# Reading a nanobody interface, one mutation at a time

A leucine on a helix of bacterial holo-[acyl-carrier-protein] synthase, our target, meets both a loop and the framework of a nanobody binder. Every structure and outcome here is inferred from prediction, not measured.

Target: MKIFLGNDICEIERIGEVFSKYGKKFLTRTFTELEIKYCLSNPNLTAQRLAVRFAVKEAVSKALGVGINKLGWDKGINWKDVEVVRGDNGAVKTRLFNKAKAFEEKLGINEWAVSVSHSRTDALATVIGYSSFPS

Starting binder: QVQLQESGGGLVQPGGSLRLSCAASGTIANLELMGWYRQAPGKERELVASIFRDGLAFYAESVEGRFTISRDNVKNTLYLQMNSLKPEDTAMYYCRDIFNKSWGQGTQVTVSS

Here is the predicted structure of the unmutated complex.
Amino acid sequence: MKIFLGNDICEIERIGEVFSKYGKKFLTRTFTELEIKYCLSNPNLTAQRLAVRFAVKEAVSKALGVGINKLGWDKGINWKDVEVVRGDNGAVKTRLFNKAKAFEEKLGINEWAVSVSHSRTDALATVIGYSSFPS
Amino acid sequence: QVQLQESGGGLVQPGGSLRLSCAASGTIANLELMGWYRQAPGKERELVASIFRDGLAFYAESVEGRFTISRDNVKNTLYLQMNSLKPEDTAMYYCRDIFNKSWGQGTQVTVSS
């Protein structure tokens, strides 16, 4: 079985500073509507929740081996191509769209294991893409 | 500092409507992202709806289709039109300037049952 591993660590305070400084531009360029609604829903946890989602998106880009599109690079994925969602029991899951979905299919990935954690200061995400069946 | 004052709360029957207002005054920042939150007894304060200065809005699933957030940027006033009210909408409703983390005093909405 071939697996595709990515991880990322993200400073919560730094995400909070970017959120405060760039506001709408940061939120709407980086996060989906569903993610924004969730992160804003508890006013005491906004920066933490944003940092976790940011770390997952970075981790997925690393697992796909392509990076996130930026100035001077357009062969990767976009921030909103990866959406972090909560499962029925509060488990963190991810959904891929557009370029990220295309890379997922090219690599034969049909399942993602996602684990997130945080301290007071940092958010960590680890993702594993794999195939759960031979097709 | 921004001062936020809510108004428009009250007692209403199930299925009824209310319109909440929030007036911003004092040292007015850009008020880029404003929101309505609510807190029922024994529960945490939760987002109801939020709106950017340009009108882009987000709604909690529990109120989508029933509530409409809007704003008047000339008057620095935030509104929440609440239709088809249910007993579970009973809460203290708070206006918030989200980026400056400022809260209003709240206005009580009670849907009688």
């Amino acid at each position: 079985m071939k697996i595709f591993l990515g991880n990322d660590i993200c400073e919560i305070e730094r995400i909070g500073e970017v959120f405060s400084k760039y506001g709408k531009k940061f939120l709407t360029r980086t996060f989906t509507e569903l993610e924004i609604k969730y992160c804003l829903s508890n006013p005491n946890l906004t920066a933490q929740r944003l940092a976790v989602r940011f770390a997952v998106k970075e981790a997925v880009s690393k697992a796909l081996g392509v990076g996130i599109n930026k100035l001077g690079w357009d062969k990767g994925i976009n921030w909103k191509d990866v959406e972090v969602v909560r499962g029925d029991n509060g488990a963190v899951k991810t959904r891929l769209f557009n370029k990220a979905k295309a890379f997922e299919e090219k690599l034969g990935i049909n399942e993602w294991a996602v684990s997130v954690s945080h301290s007071r200061t940092d958010a960590l995400a680890t993702v594993i893409g794999y195939s759960s069946f031979p097709s | 500092q921004v001062q936020l004052q809510e108004s428009g709360g009250g007692l209403v029957q199930p299925g009824g409507s209310l319109r909440l207002s929030c007036a911003a005054s004092g040292t007015i920042a850009n008020l880029e992202l404003m929101g309505w939150y609510r807190q029922a007894p024994g529960k945490e304060r939760e987002l109801v709806a939020s709106i950017f200065r340009d009108g882009l809005a987000f709604y909690a699933e529990s109120v989508e289709g029933r509530f409409t957030i809007s704003r008047d940027n000339v008057k620095n006033t935030l509104y929440l039109q609440m239709n088809s009210l249910k007993p579970e909408d009973t809460a203290m409703y708070y206006c918030r300037d989200i980026f400056n983390k400022s809260w209003g005093q709240g206005t009580q909405v009670t849907v009688s049952s």

Numbering runs sequentially along each chain, without an antibody scheme. That leucine is the target's L40. Each round mutates the template, meaning the best binder so far, and is compared with it.

## Around target F19 and K24

Q: Could F52→H/F99→V give the binder a tighter hold?

A: No, the predicted hold is looser. In the template, CDR2's F52 rests against target K24, while CDR3's F99 meets target F19 and G23. The variant cannot be placed reliably, and either mutation could be responsible.

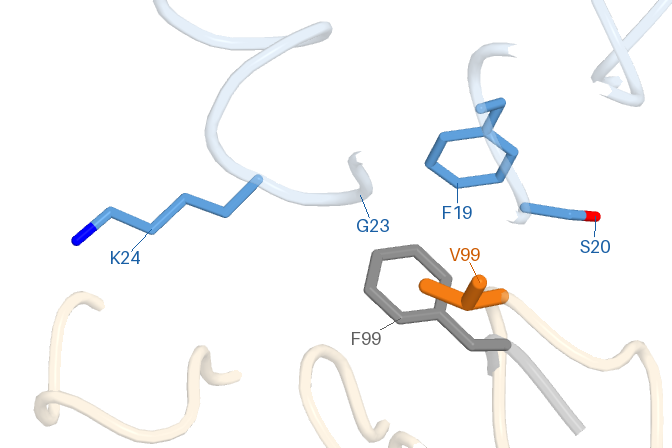
F99→V near target F19, S20, G23 and K24, with the old side chain gray, the new one orange and the target blue. Throughout, dashed lines are the polar contacts of just the one model drawn; only those that persist from model to model count as bonds in the text.

Q: Is complex formation favoured or disfavoured by D54→G?

A: Disfavoured, the prediction says. D54, in CDR2, forms a salt bridge with target K24. Glycine has no charged side chain to offer, which may explain why the pose becomes uncertain.

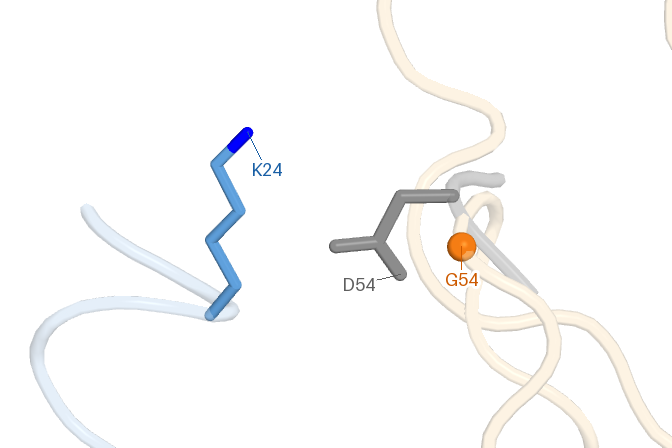
D54→G beside target K24.

Q: Is the F99→W variant a poorer binder than the template?

A: Yes, it is predicted to be poorer, and has no dependable pose. Tryptophan's double ring may be too bulky for the spot by target F19 and G23.

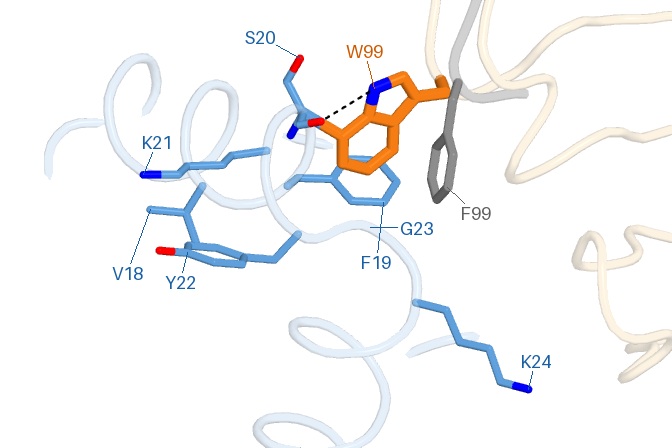
F99→W near target F19, G23 and K24.

Q: How does binding shift, if at all, with D54→F/F99→Y?

A: Predicted binding shifts downward, with the placement unresolved. The pair removes the charge facing target K24 and adds a hydroxyl to the ring by target F19. Losing D54 has already proved costly, so tyrosine's share is unknown.

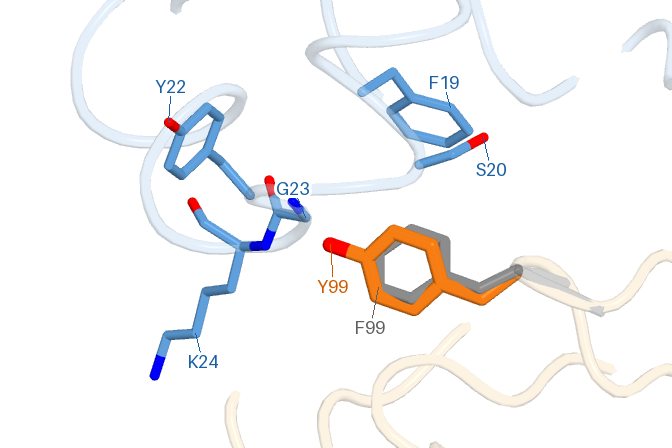
F99→Y, overlaid on the template's pose, near target F19, S20 and G23.

Q: Does the F52→V variant gain or lose affinity?

A: It loses predicted affinity, and its position is in doubt. A phenyl ring can lie along the hydrocarbon stem of target K24; valine is probably too short to do the same.

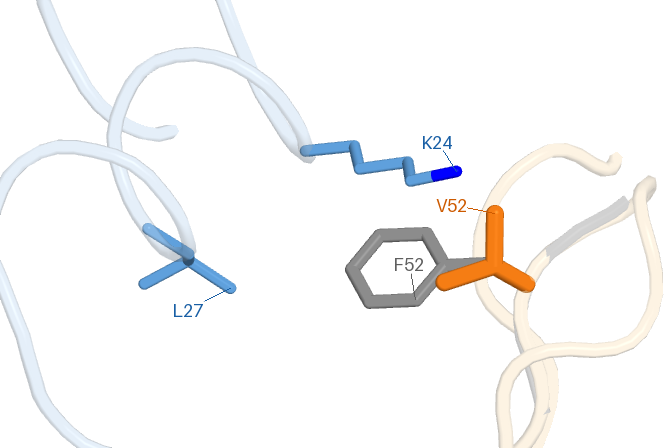
F52→V, overlaid on the template's pose, near target K24 and L27.

Q: If we make F52→Q/I98→T, do we lose affinity?

A: Yes, computed affinity falls, and no clear pose emerges. Polar groups replace both the ring by target K24 and CDR3's I98, which grazes target F19 and L40. Either may suit these greasy surfaces poorly.

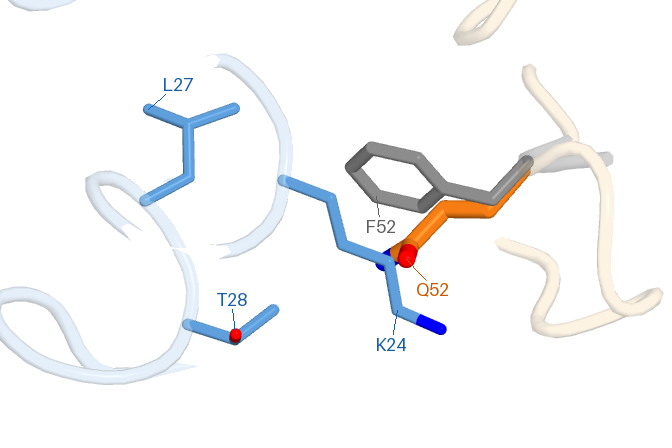
F52→Q, overlaid on the template's pose, near target K24, L27 and T28.

Q: Could F52→N/F99→W tighten the hold?

A: No, the modelled hold loosens and the arrangement is uncertain. A small amide replaces the ring at target K24, but tryptophan near target F19 is unfavourable even alone, so we cannot judge asparagine separately.

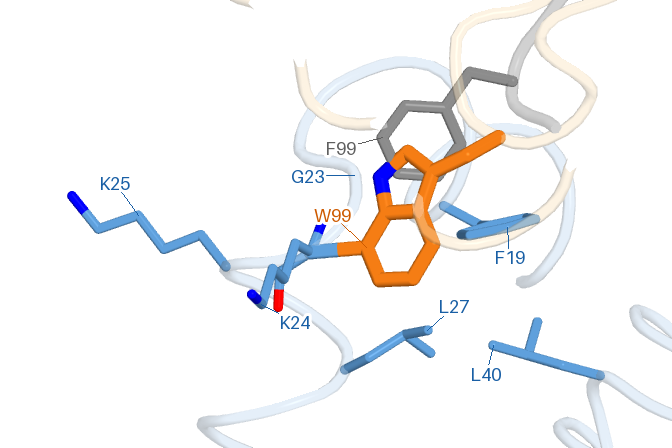
F99→W near target F19, G23, K24 and L27.

## Between target F19 and L40

Q: Does L33→A favour or disfavour complex formation?

A: It is predicted to disfavour it. L33, in CDR1, nestles against target L40. Alanine likely leaves a gap in that hydrophobic contact, though no trustworthy pose confirms this.

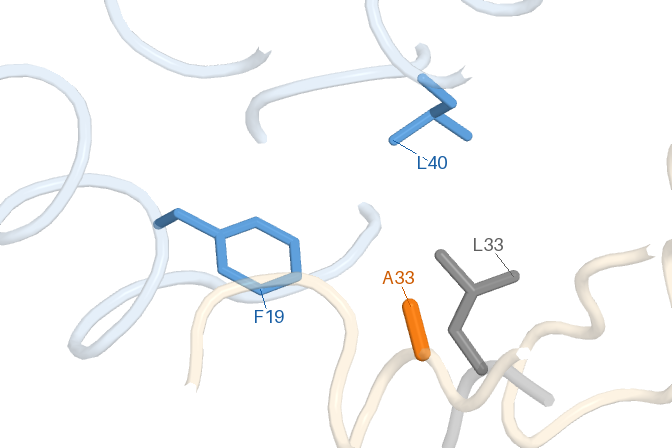
L33→A near target F19 and L40.

Q: Is the I98→K variant a poorer binder?

A: Yes, poorer by prediction, with no settled placement. I98 only brushes target F19 and L40, but a charge may be unwelcome between these nonpolar side chains.

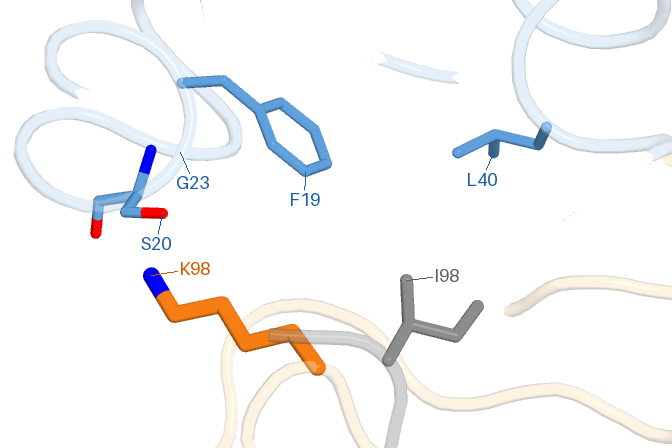
I98→K, overlaid on the template's pose, near target F19 and L40.

Q: Can you tell me how binding shifts with F99→I?

A: Predicted binding shifts sharply upward, and this variant becomes the template. Where phenylalanine meets target F19 and G23, isoleucine meets F19 and S20. A branched aliphatic side chain seems to fit this helix better than a ring. Valine, its smaller relative, appears only alongside F52→H, so that earlier loss does not contradict the idea.

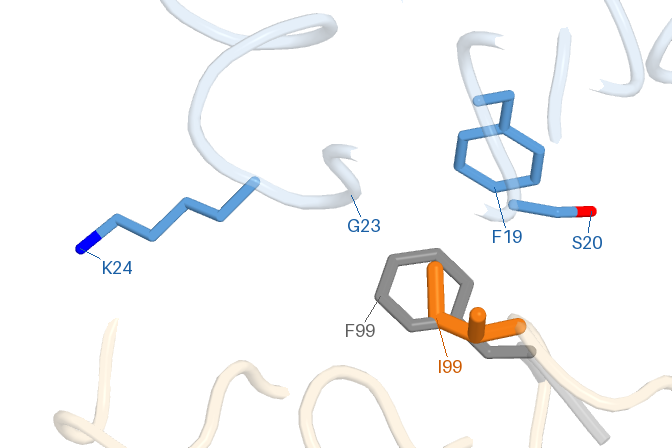
F99→I near target F19, S20 and G23.

## Along target I36 and K37

Q: Does the F58→I variant gain or lose affinity?

A: It gains predicted affinity, and we carry it forward. CDR2's F58 lies across target E33, I36 and K37; isoleucine keeps only I36 and K37. It may fit more snugly against the target's isoleucine and lysine stem, while sparing the charged E33 a greasy neighbour.

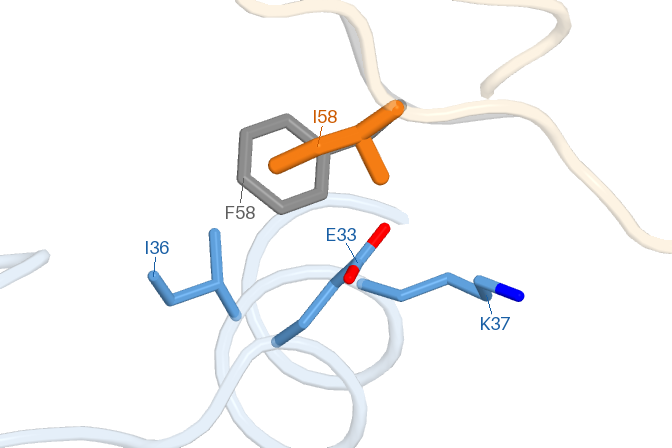
F58→I near target E33, I36 and K37.

## Where CDR1 faces the target backbone

Q: If we make E32→R/R96→G, do we lose affinity?

A: Yes, expected affinity drops. CDR1's E32 leans on target K24, whereas arginine hydrogen-bonds to the backbone of target S20 and K21. In CDR3, glycine gives up R96's faint touch on target P43, and I98 loses its contact with target F19. Those losses, or a positive charge near target lysines, may outweigh the new bonding.

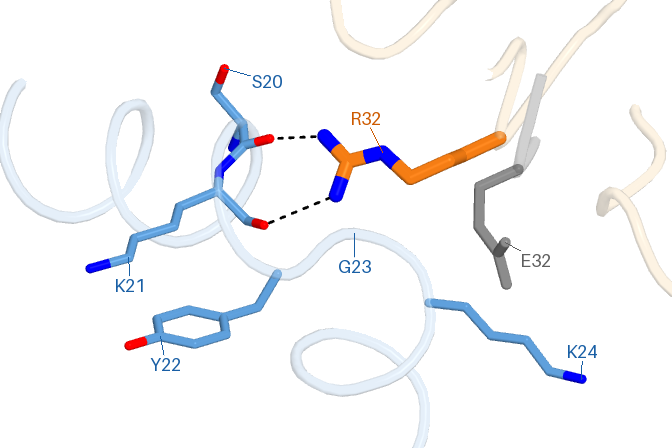
E32→R near target S20, K21 and K24.

Q: Could A29→S/E32→D give a tighter hold?

A: Yes, the predicted hold is tighter, and both mutations enter the template. The shorter aspartate keeps the negative charge and exchanges E32's packing for a hydrogen bond to target K24's backbone. Neither alanine nor serine at CDR1 position 29 touches the target steadily. The bond is a plausible cause, but neither mutation is tested alone.

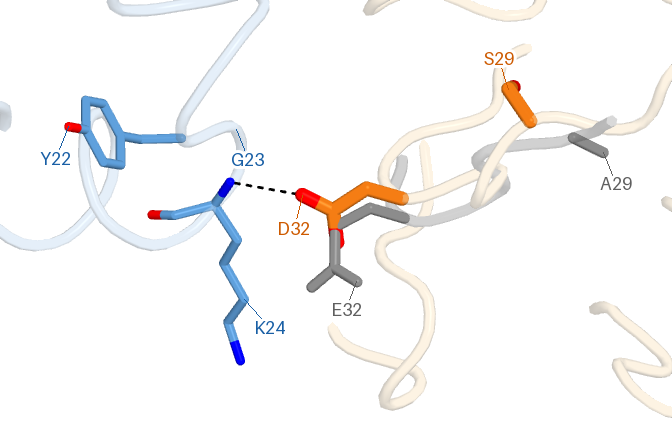
E32→D/A29→S, with target Y22, G23 and K24.

## CDR2, from target L40 to K24

Q: Is complex formation favoured or disfavoured by S50→M?

A: Strongly disfavoured in the prediction. CDR2's S50 scarcely reaches target L40, while methionine presses against both I36 and L40. However, binder L33 and L47 lose their contact with L40, and I98 loses target F19. The larger side chain apparently crowds out its neighbours.

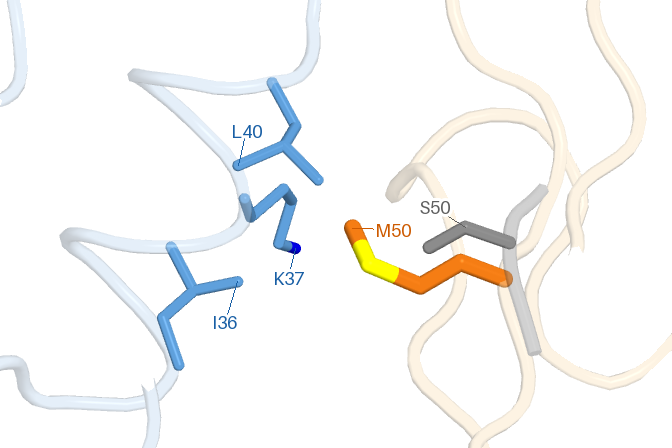
S50→M near target I36, K37 and L40.

Q: Is the F52→P/A57→H variant a poorer binder?

A: Yes, it is computed to be poorer. F52 now spans target K24 and L27; proline retains only K24. Histidine, also in CDR2, loses A57's slight touch on target E33. Binder D54 trades packing against K24 for a backbone hydrogen bond, and I99 gains target G23, but L33 leaves target L40. Reduced hydrophobic contact may explain the loss, without singling out either mutation.

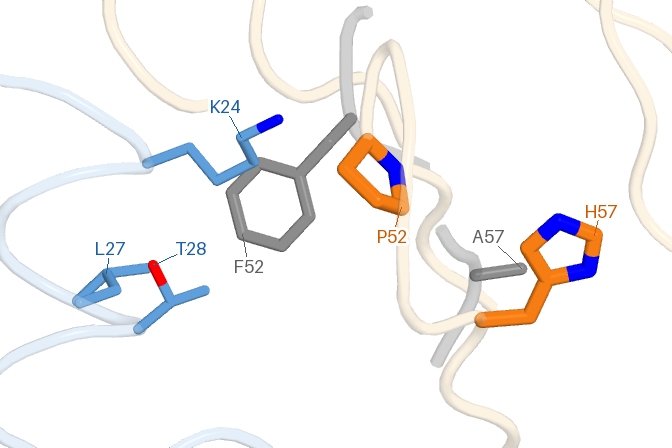
F52→P/A57→H, with target K24, L27 and T28.

Q: How does binding shift with S50→L/F52→R?

A: Predicted binding shifts far downward, leaving no credible pose. Leucine may crowd target L40 as methionine seems to, while arginine brings a like charge to target K24. Their effects cannot be separated.

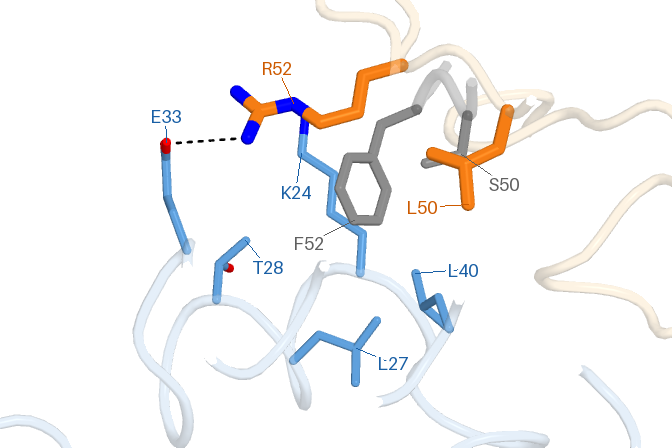
F52→R/S50→L, with target K24, L27 and L40.

## What the target asks of a binder

The best design carries A29→S/E32→D/F58→I/F99→I. It has a confidently modelled interface and is predicted to bind far better than the start.

Final binder: QVQLQESGGGLVQPGGSLRLSCAASGTISNLDLMGWYRQAPGKERELVASIFRDGLAIYAESVEGRFTISRDNVKNTLYLQMNSLKPEDTAMYYCRDIINKSWGQGTQVTVSS

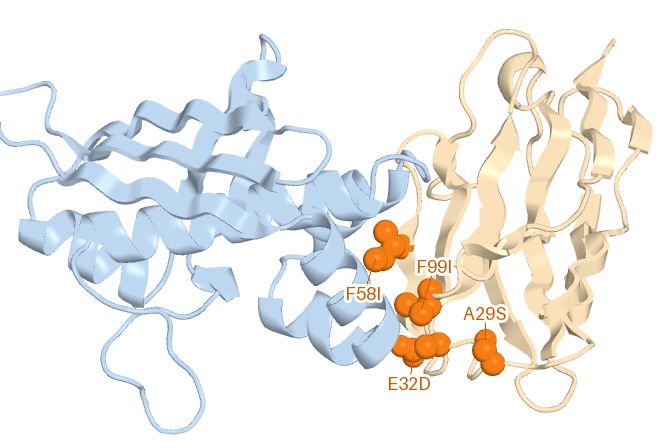
The whole final complex, with the target pale blue, the binder pale orange and the mutated side chains as orange spheres.

The predictions favour aliphatic side chains along the target's helices: binder L33 against F19 and L40, I98 against F19, I99 against F19 and S20, and I58 against I36 and K37. Around target K24, they favour the ring of F52, which also reaches target L27, and the salt bridge from D54. Binder D32, introduced together with S29, bonds to K24's backbone.

The framework contacts, never mutated, complete the interface. Binder Y37 hydrogen-bonds to target L40's backbone, E44 to target N42, and L47's backbone to that of target S41. L47 also rests on target L40 and S41, while Y37 and W103 cover target P43.

On the binder, the predictions argue against bulk at 50, tryptophan at 99, lysine at 98, shrinking L33, and giving up F52 or D54. They favour new contacts that leave the existing hydrophobic fit intact.